# Interface mutations in a minibinder against the CID domain of C337.03

The binder covers a mostly helical surface on the CID domain of UPF0400 protein C337.03 from *Schizosaccharomyces pombe*, where aromatic side chains lie among charged and polar ones. The starting design has 76 residues and meets this surface mainly through its first two helices.

Target: MALTPDTVSSKLATLNETQESITGIAHWVMFHKRYADEIVQIWLEALYESSSNKKLLLLYLLNEVVQQSRVKKISEYIDAVSPYVVNSVADAYASVPASIKTKIKYVFDVWCQRGIFSKEILLSLQERFNNAE

Starting binder: SLKEEIHEILDEEVERRFAEIFDAYQALPKKDPKLVAEWFRITEKLIEAFEAKDYAGAFKYLDELEEVLRKLQALQ

All structures and binding changes are computed from predicted interfaces, not measured. Each variant is made from and compared with the incumbent, the best design so far. Mutated positions always belong to the binder.

## E to Q at position 64

E to Q at position 64 is probably a loss for predicted binding. Neither side chain on helix 3 steadily contacts the target. Elsewhere, binder I47 leaves target F31 and binder E8 gains a salt bridge to target R34, but no direct contact explains the result.

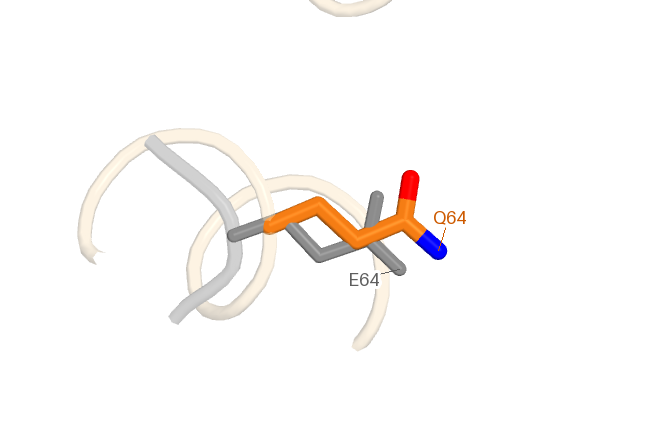
E to Q at position 64, with the old side chain gray and the new orange; target residues, blue in close-ups, are too distant to appear. These views use one predicted model apiece and draw its polar contacts as dashes; the text counts only contacts that most of the models share.

## H to E at position 7 and F to N at position 40

The predicted effect of these two mutations on binding is positive. Position 7 has no steady target contact either way. On helix 2, F40 lies against target E20, T23, G24 and H27, whereas N40 keeps only H27. Binder Y25 also loses its hydrogen bond to target E20. A small amide may suit this fairly polar patch, although neither mutation is tested alone. This variant becomes the incumbent.

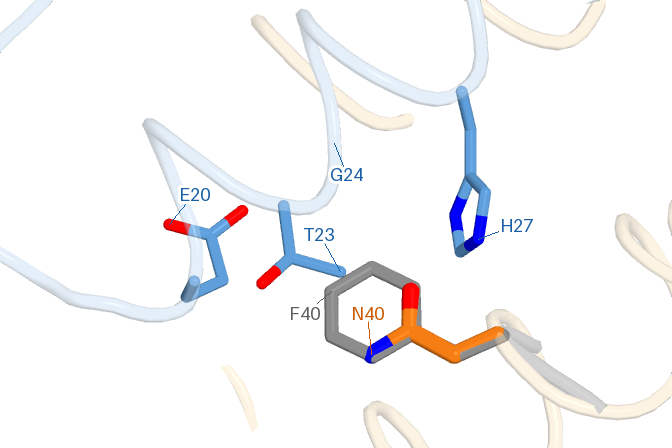
F to N at position 40, with target E20, T23, G24 and H27.

## E to L at position 44 and F to S at position 50

This pair is expected to make the binder stick far less tightly. In the incumbent, E44 hydrogen-bonds to target H27 and F50 rests on target F31. Leucine cannot form that bond and serine offers little nonpolar surface, so either could contribute. The variant has no reliable modelled placement.

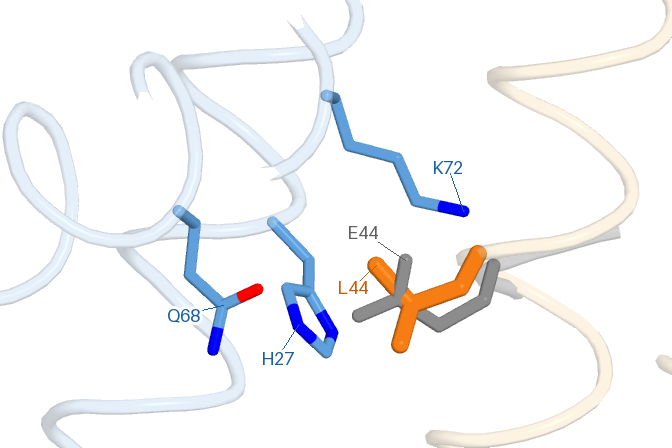
E to L at position 44, with target H27, Q68 and K72.

## F to Y at position 18 and E to Q at position 44

These mutations leave the modelled binder holding the target much less tightly. Binder F18, on helix 1, normally meets target W28 and F31, where an added hydroxyl may be hard to bury. Glutamine removes the charge beside target H27. With the new pose uncertain, both explanations are inferences.

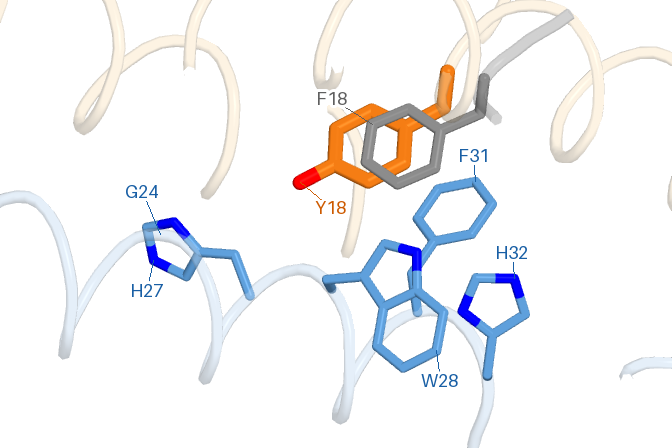
F to Y at position 18, with target W28, F31 and H32.

## Q to T at position 26

Q to T at position 26 is predicted to weaken binding greatly. Q26, on helix 1, touches and hydrogen-bonds to target T14. The shorter, branched threonine may fail to reach it, though no dependable complex is available to confirm this.

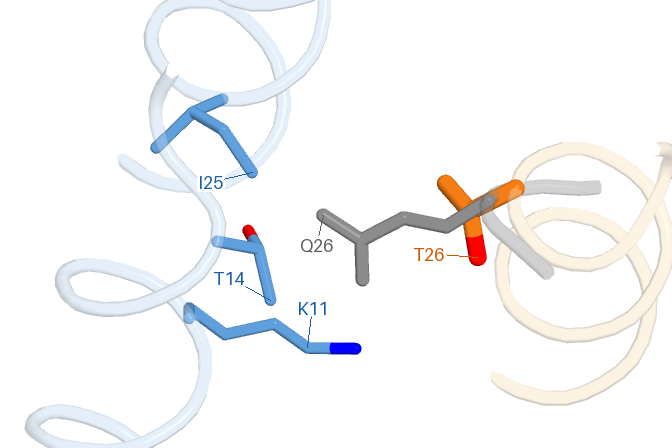
Q to T at position 26, with target K11, T14 and I25.

## F to M at position 22

F to M at position 22 is a large loss for predicted binding. The ring on helix 1 spans target K11, G24, I25 and W28. The variant cannot be placed confidently, suggesting that flexible methionine is a poor substitute for that broad, flat surface.

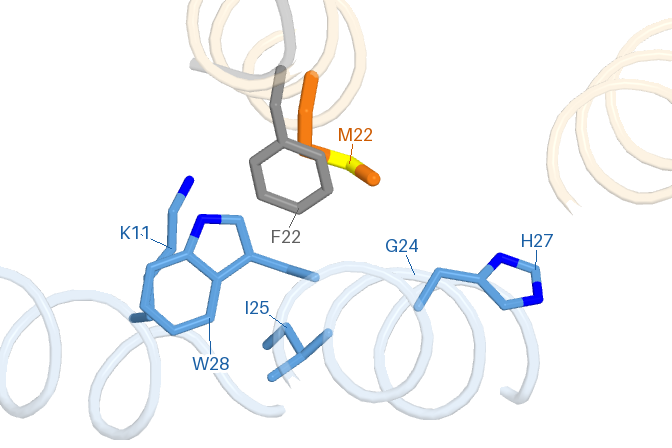
F to M at position 22, with target K11, G24, I25 and W28.

## T to S at position 43

The computed effect of T to S at position 43 is strongly negative. Both residues touch target H27, but binder E44 loses H27 and binder I47 loses target F31, each now meeting target K72. The threonine methyl may help seat helix 2.

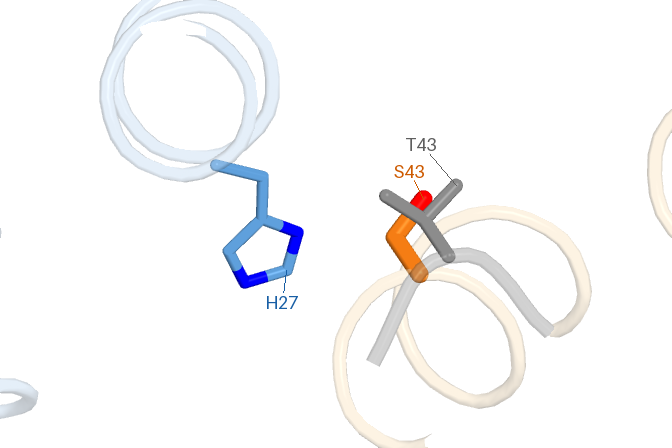
T to S at position 43, with target H27.

## E to Y at position 12 and D to E at position 23

Together, these mutations are expected to make the binder stick far less tightly. E12 has no steady partner, while D23 forms a salt bridge with target K11. The longer acid might disturb that pairing, but the pose is unresolved and the tyrosine could also be responsible.

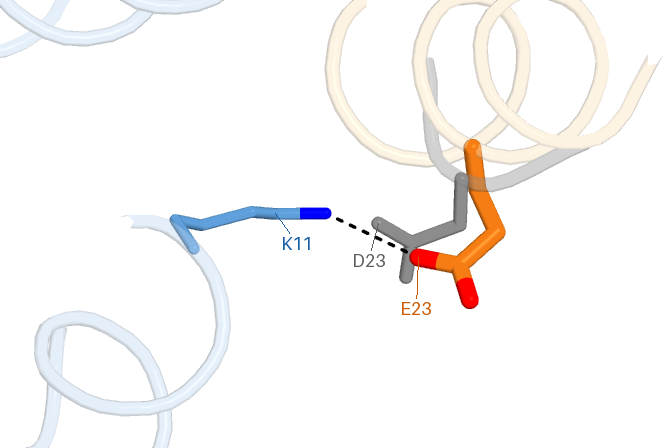
D to E at position 23, with target K11.

## V to N at position 36 and E to K at position 44

This combination leaves predicted binding much weaker. In the incumbent, V36 touches target E20 and E44 bonds to target H27. Lysine reverses the charge near target K72 and may be repelled, although no trustworthy pose shows which mutation matters.

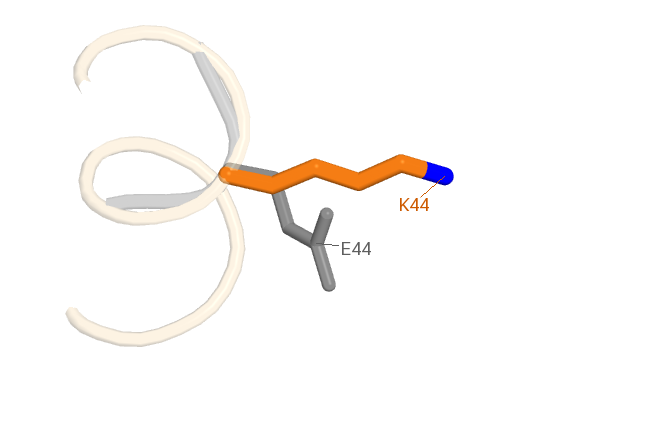
E to K at position 44, with the old binder overlaid on the new pose and no target residue near enough to draw.

## Y to H at position 25 and E to D at position 44

These mutations are predicted to weaken binding sharply. H25 gives up the tyrosine's marginal contact with target E20. D44 keeps the hydrogen bond to target H27 and adds a salt bridge to target K72, but no longer lies against the histidine. Binder K31 also loses its salt bridge to target E20. The new polar contacts apparently do not compensate.

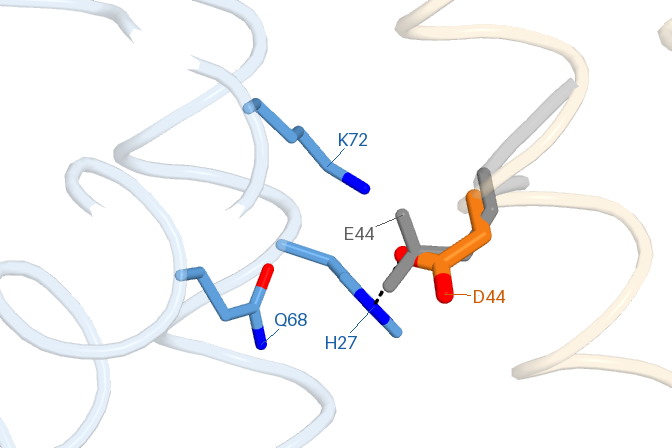
E to D at position 44, with target H27, Q68 and K72.

## D to Q at position 11 and F to V at position 50

This pair is a gain for predicted binding. Q11 only grazes target R34, where D11 formed a salt bridge, and binder E8 now pairs with that arginine. V50 retains just a trace of the phenylalanine's contact with target F31. These lighter contacts do not readily explain the gain, and neither mutation can be credited alone. Both carry forward in the new incumbent.

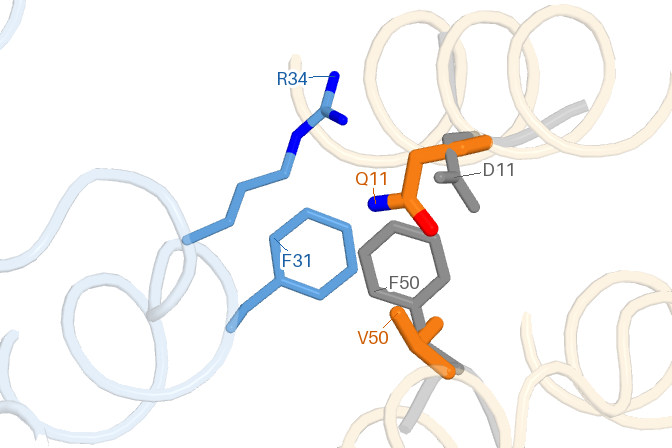
F to V at position 50 and D to Q at position 11, with target F31 and R34.

## Q to W at position 26

The modelled effect of Q to W at position 26 is slightly positive. Tryptophan preserves the hydrogen bond to target T14 and extends over target S21, G24 and I25. Binder K31 and V36 lose packing against target E20, perhaps offsetting some of the benefit. This variant becomes the incumbent.

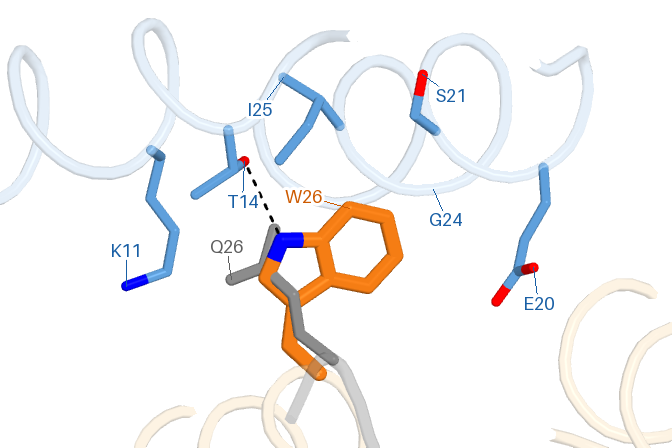
Q to W at position 26, with target T14, S21, G24 and I25.

## D to N at position 23 and E to G at position 51

With these mutations, the binder is expected to stick about as before. N23 replaces the salt bridge to target K11 with a hydrogen bond, and G51 gives up the salt bridge to target K33. Removing E51 also relieves a like-charge approach to target E76, which may balance the losses. The incumbent stays.

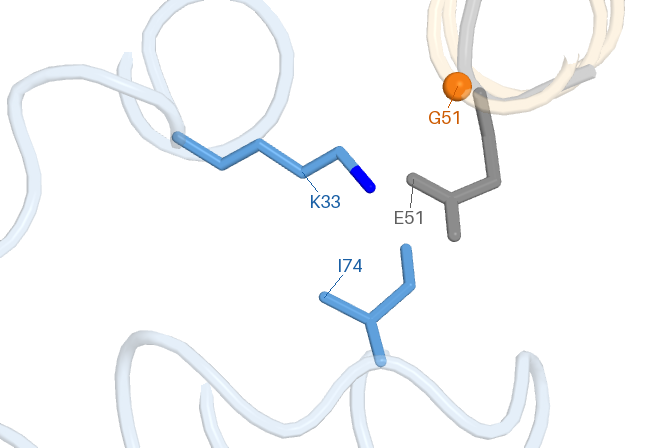
E to G at position 51, with target K33 and I74.

## E to L at position 12 and E to I at position 15

These mutations leave computed binding far weaker. Position 12 only brushes target R34 either way. I15 touches target F31 and R34 but lacks the glutamate's salt bridge to R34 and hydrogen bond to target Y35. This target loop appears to prefer a polar partner, though position 12 may contribute.

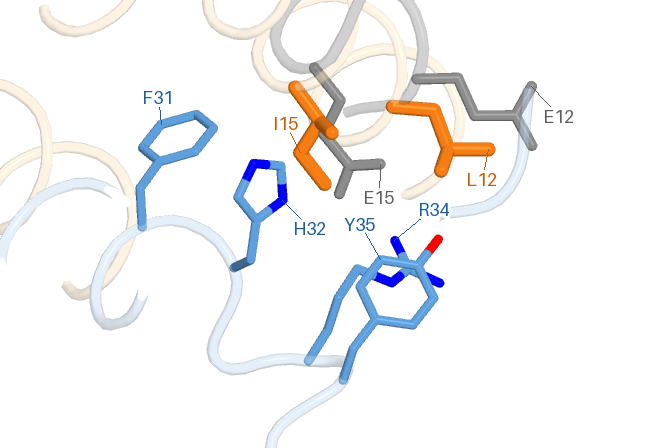
E to I at position 15 and E to L at position 12, with target F31, R34 and Y35.

## V to N at position 36 and I to F at position 47

This pair is predicted to weaken binding greatly. N36 loses a faint contact with target E20. F47 keeps target M30 and F31 but trades H27 for K33 and K72, while binder T43 also leaves target H27. The larger ring may displace helix 2, although its effect is not isolated.

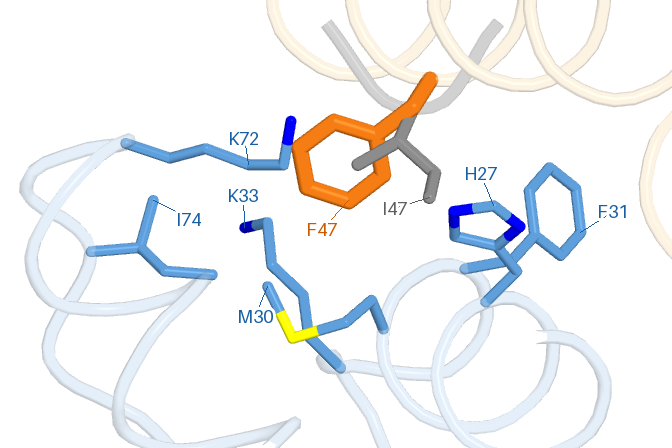
I to F at position 47, with target H27, M30, F31, K33 and K72.

## E to P at position 12 and E to L at position 44

These mutations are a loss for predicted binding. L44 touches target H27 and K72 without the glutamate's hydrogen bond or salt bridge. Proline makes no steady contact and may distort helix 1, consistent with binder E8 losing its salt bridge to target R34 and binder E15 its bond to target Y35.

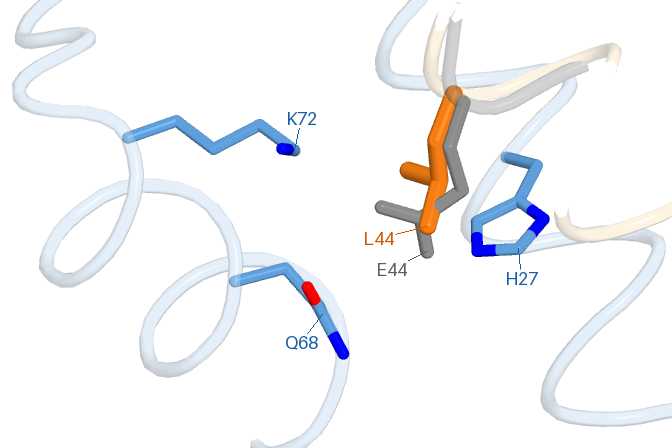
E to L at position 44, with target H27, Q68 and K72.

## I to H at position 47

The computed effect of I to H at position 47 is strongly negative. Histidine still meets target H27, M30 and F31, and adds hydrogen bonds to the backbone of H27 and F31. However, binder E15, F22 and E44 each lose a packing contact. A compact aliphatic side chain seems to fit here better than a ring.

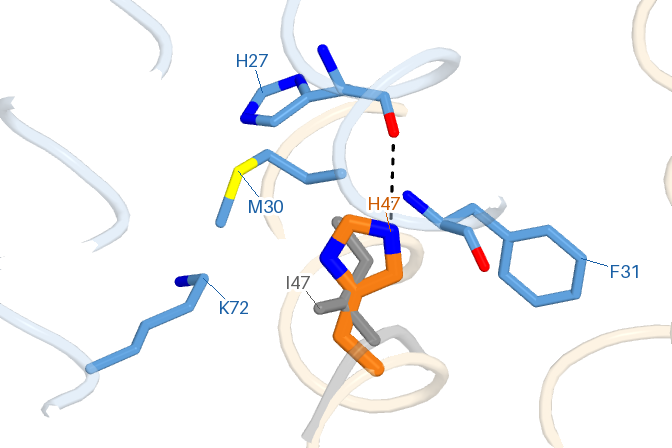
I to H at position 47, with target H27, M30, F31 and K72.

## F to M at position 18 and E to W at position 48

This pair is expected to make the binder stick far less tightly. It removes the ring that meets target W28, F31 and H32, along with the acid that pairs with target K72. Either loss could matter, and the resulting complex is too uncertain to distinguish them.

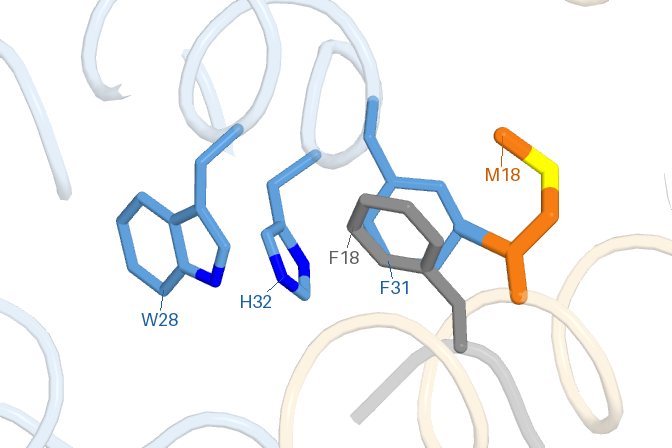
F to M at position 18, with target W28, F31 and H32.

## W to H at position 26

W to H at position 26 leaves predicted binding about the same. Histidine keeps the hydrogen bond to target T14 and touches target I25, while giving up S21 and G24. Reaching T14 may therefore matter more than ring size. The incumbent stays.

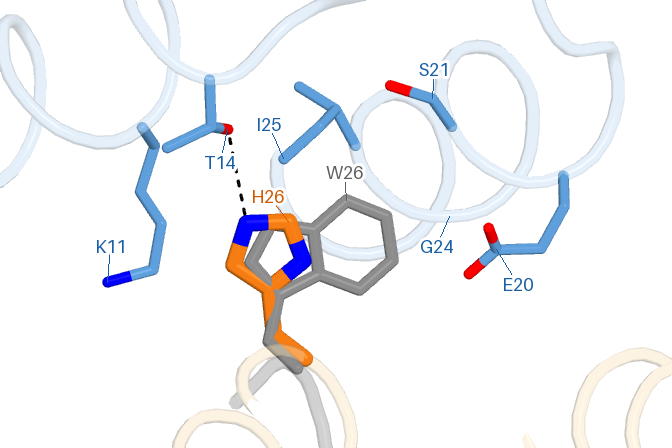
W to H at position 26, with target T14, S21, G24 and I25.

## The resulting design and the target's preferences

The best design combines H to E at position 7, D to Q at position 11, Q to W at position 26, F to N at position 40 and F to V at position 50. Its predicted binding is far better than that of the starting design, and its interface is modelled with confidence.

Final binder: SLKEEIEEILQEEVERRFAEIFDAYWALPKKDPKLVAEWNRITEKLIEAVEAKDYAGAFKYLDELEEVLRKLQALQ

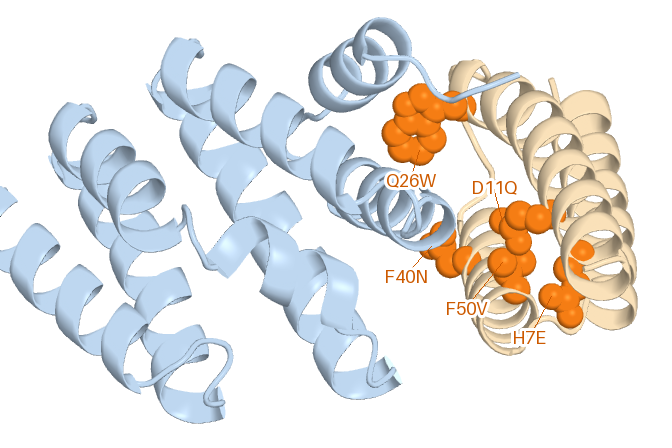
The final complex, with the target pale blue, the binder pale orange and side chains that differ from the start as orange spheres.

The predictions favor a nonpolar center, with binder F18 and F22 against target W28, and binder V14, F18, L46 and I47 around target F31. Single mutations most clearly support phenylalanine at 22, threonine at 43 and isoleucine at 47. Position 26 favors a side chain that can hydrogen-bond to target T14, as tryptophan, histidine and glutamine do.

Around this center, the predictions favor glutamate at 15 for target R34 and Y35, and at 44 for target H27 and K72, although that evidence comes from paired mutations. Smaller residues are accommodated at 40 and 50, and the salt bridges from 11, 23 and 51 appear dispensable in the combinations tried. The changes to avoid, as modelled, are methionine at 22, threonine at 26, serine at 43, rings at 47 and, less certainly, replacement of binder E15, F18 or E44.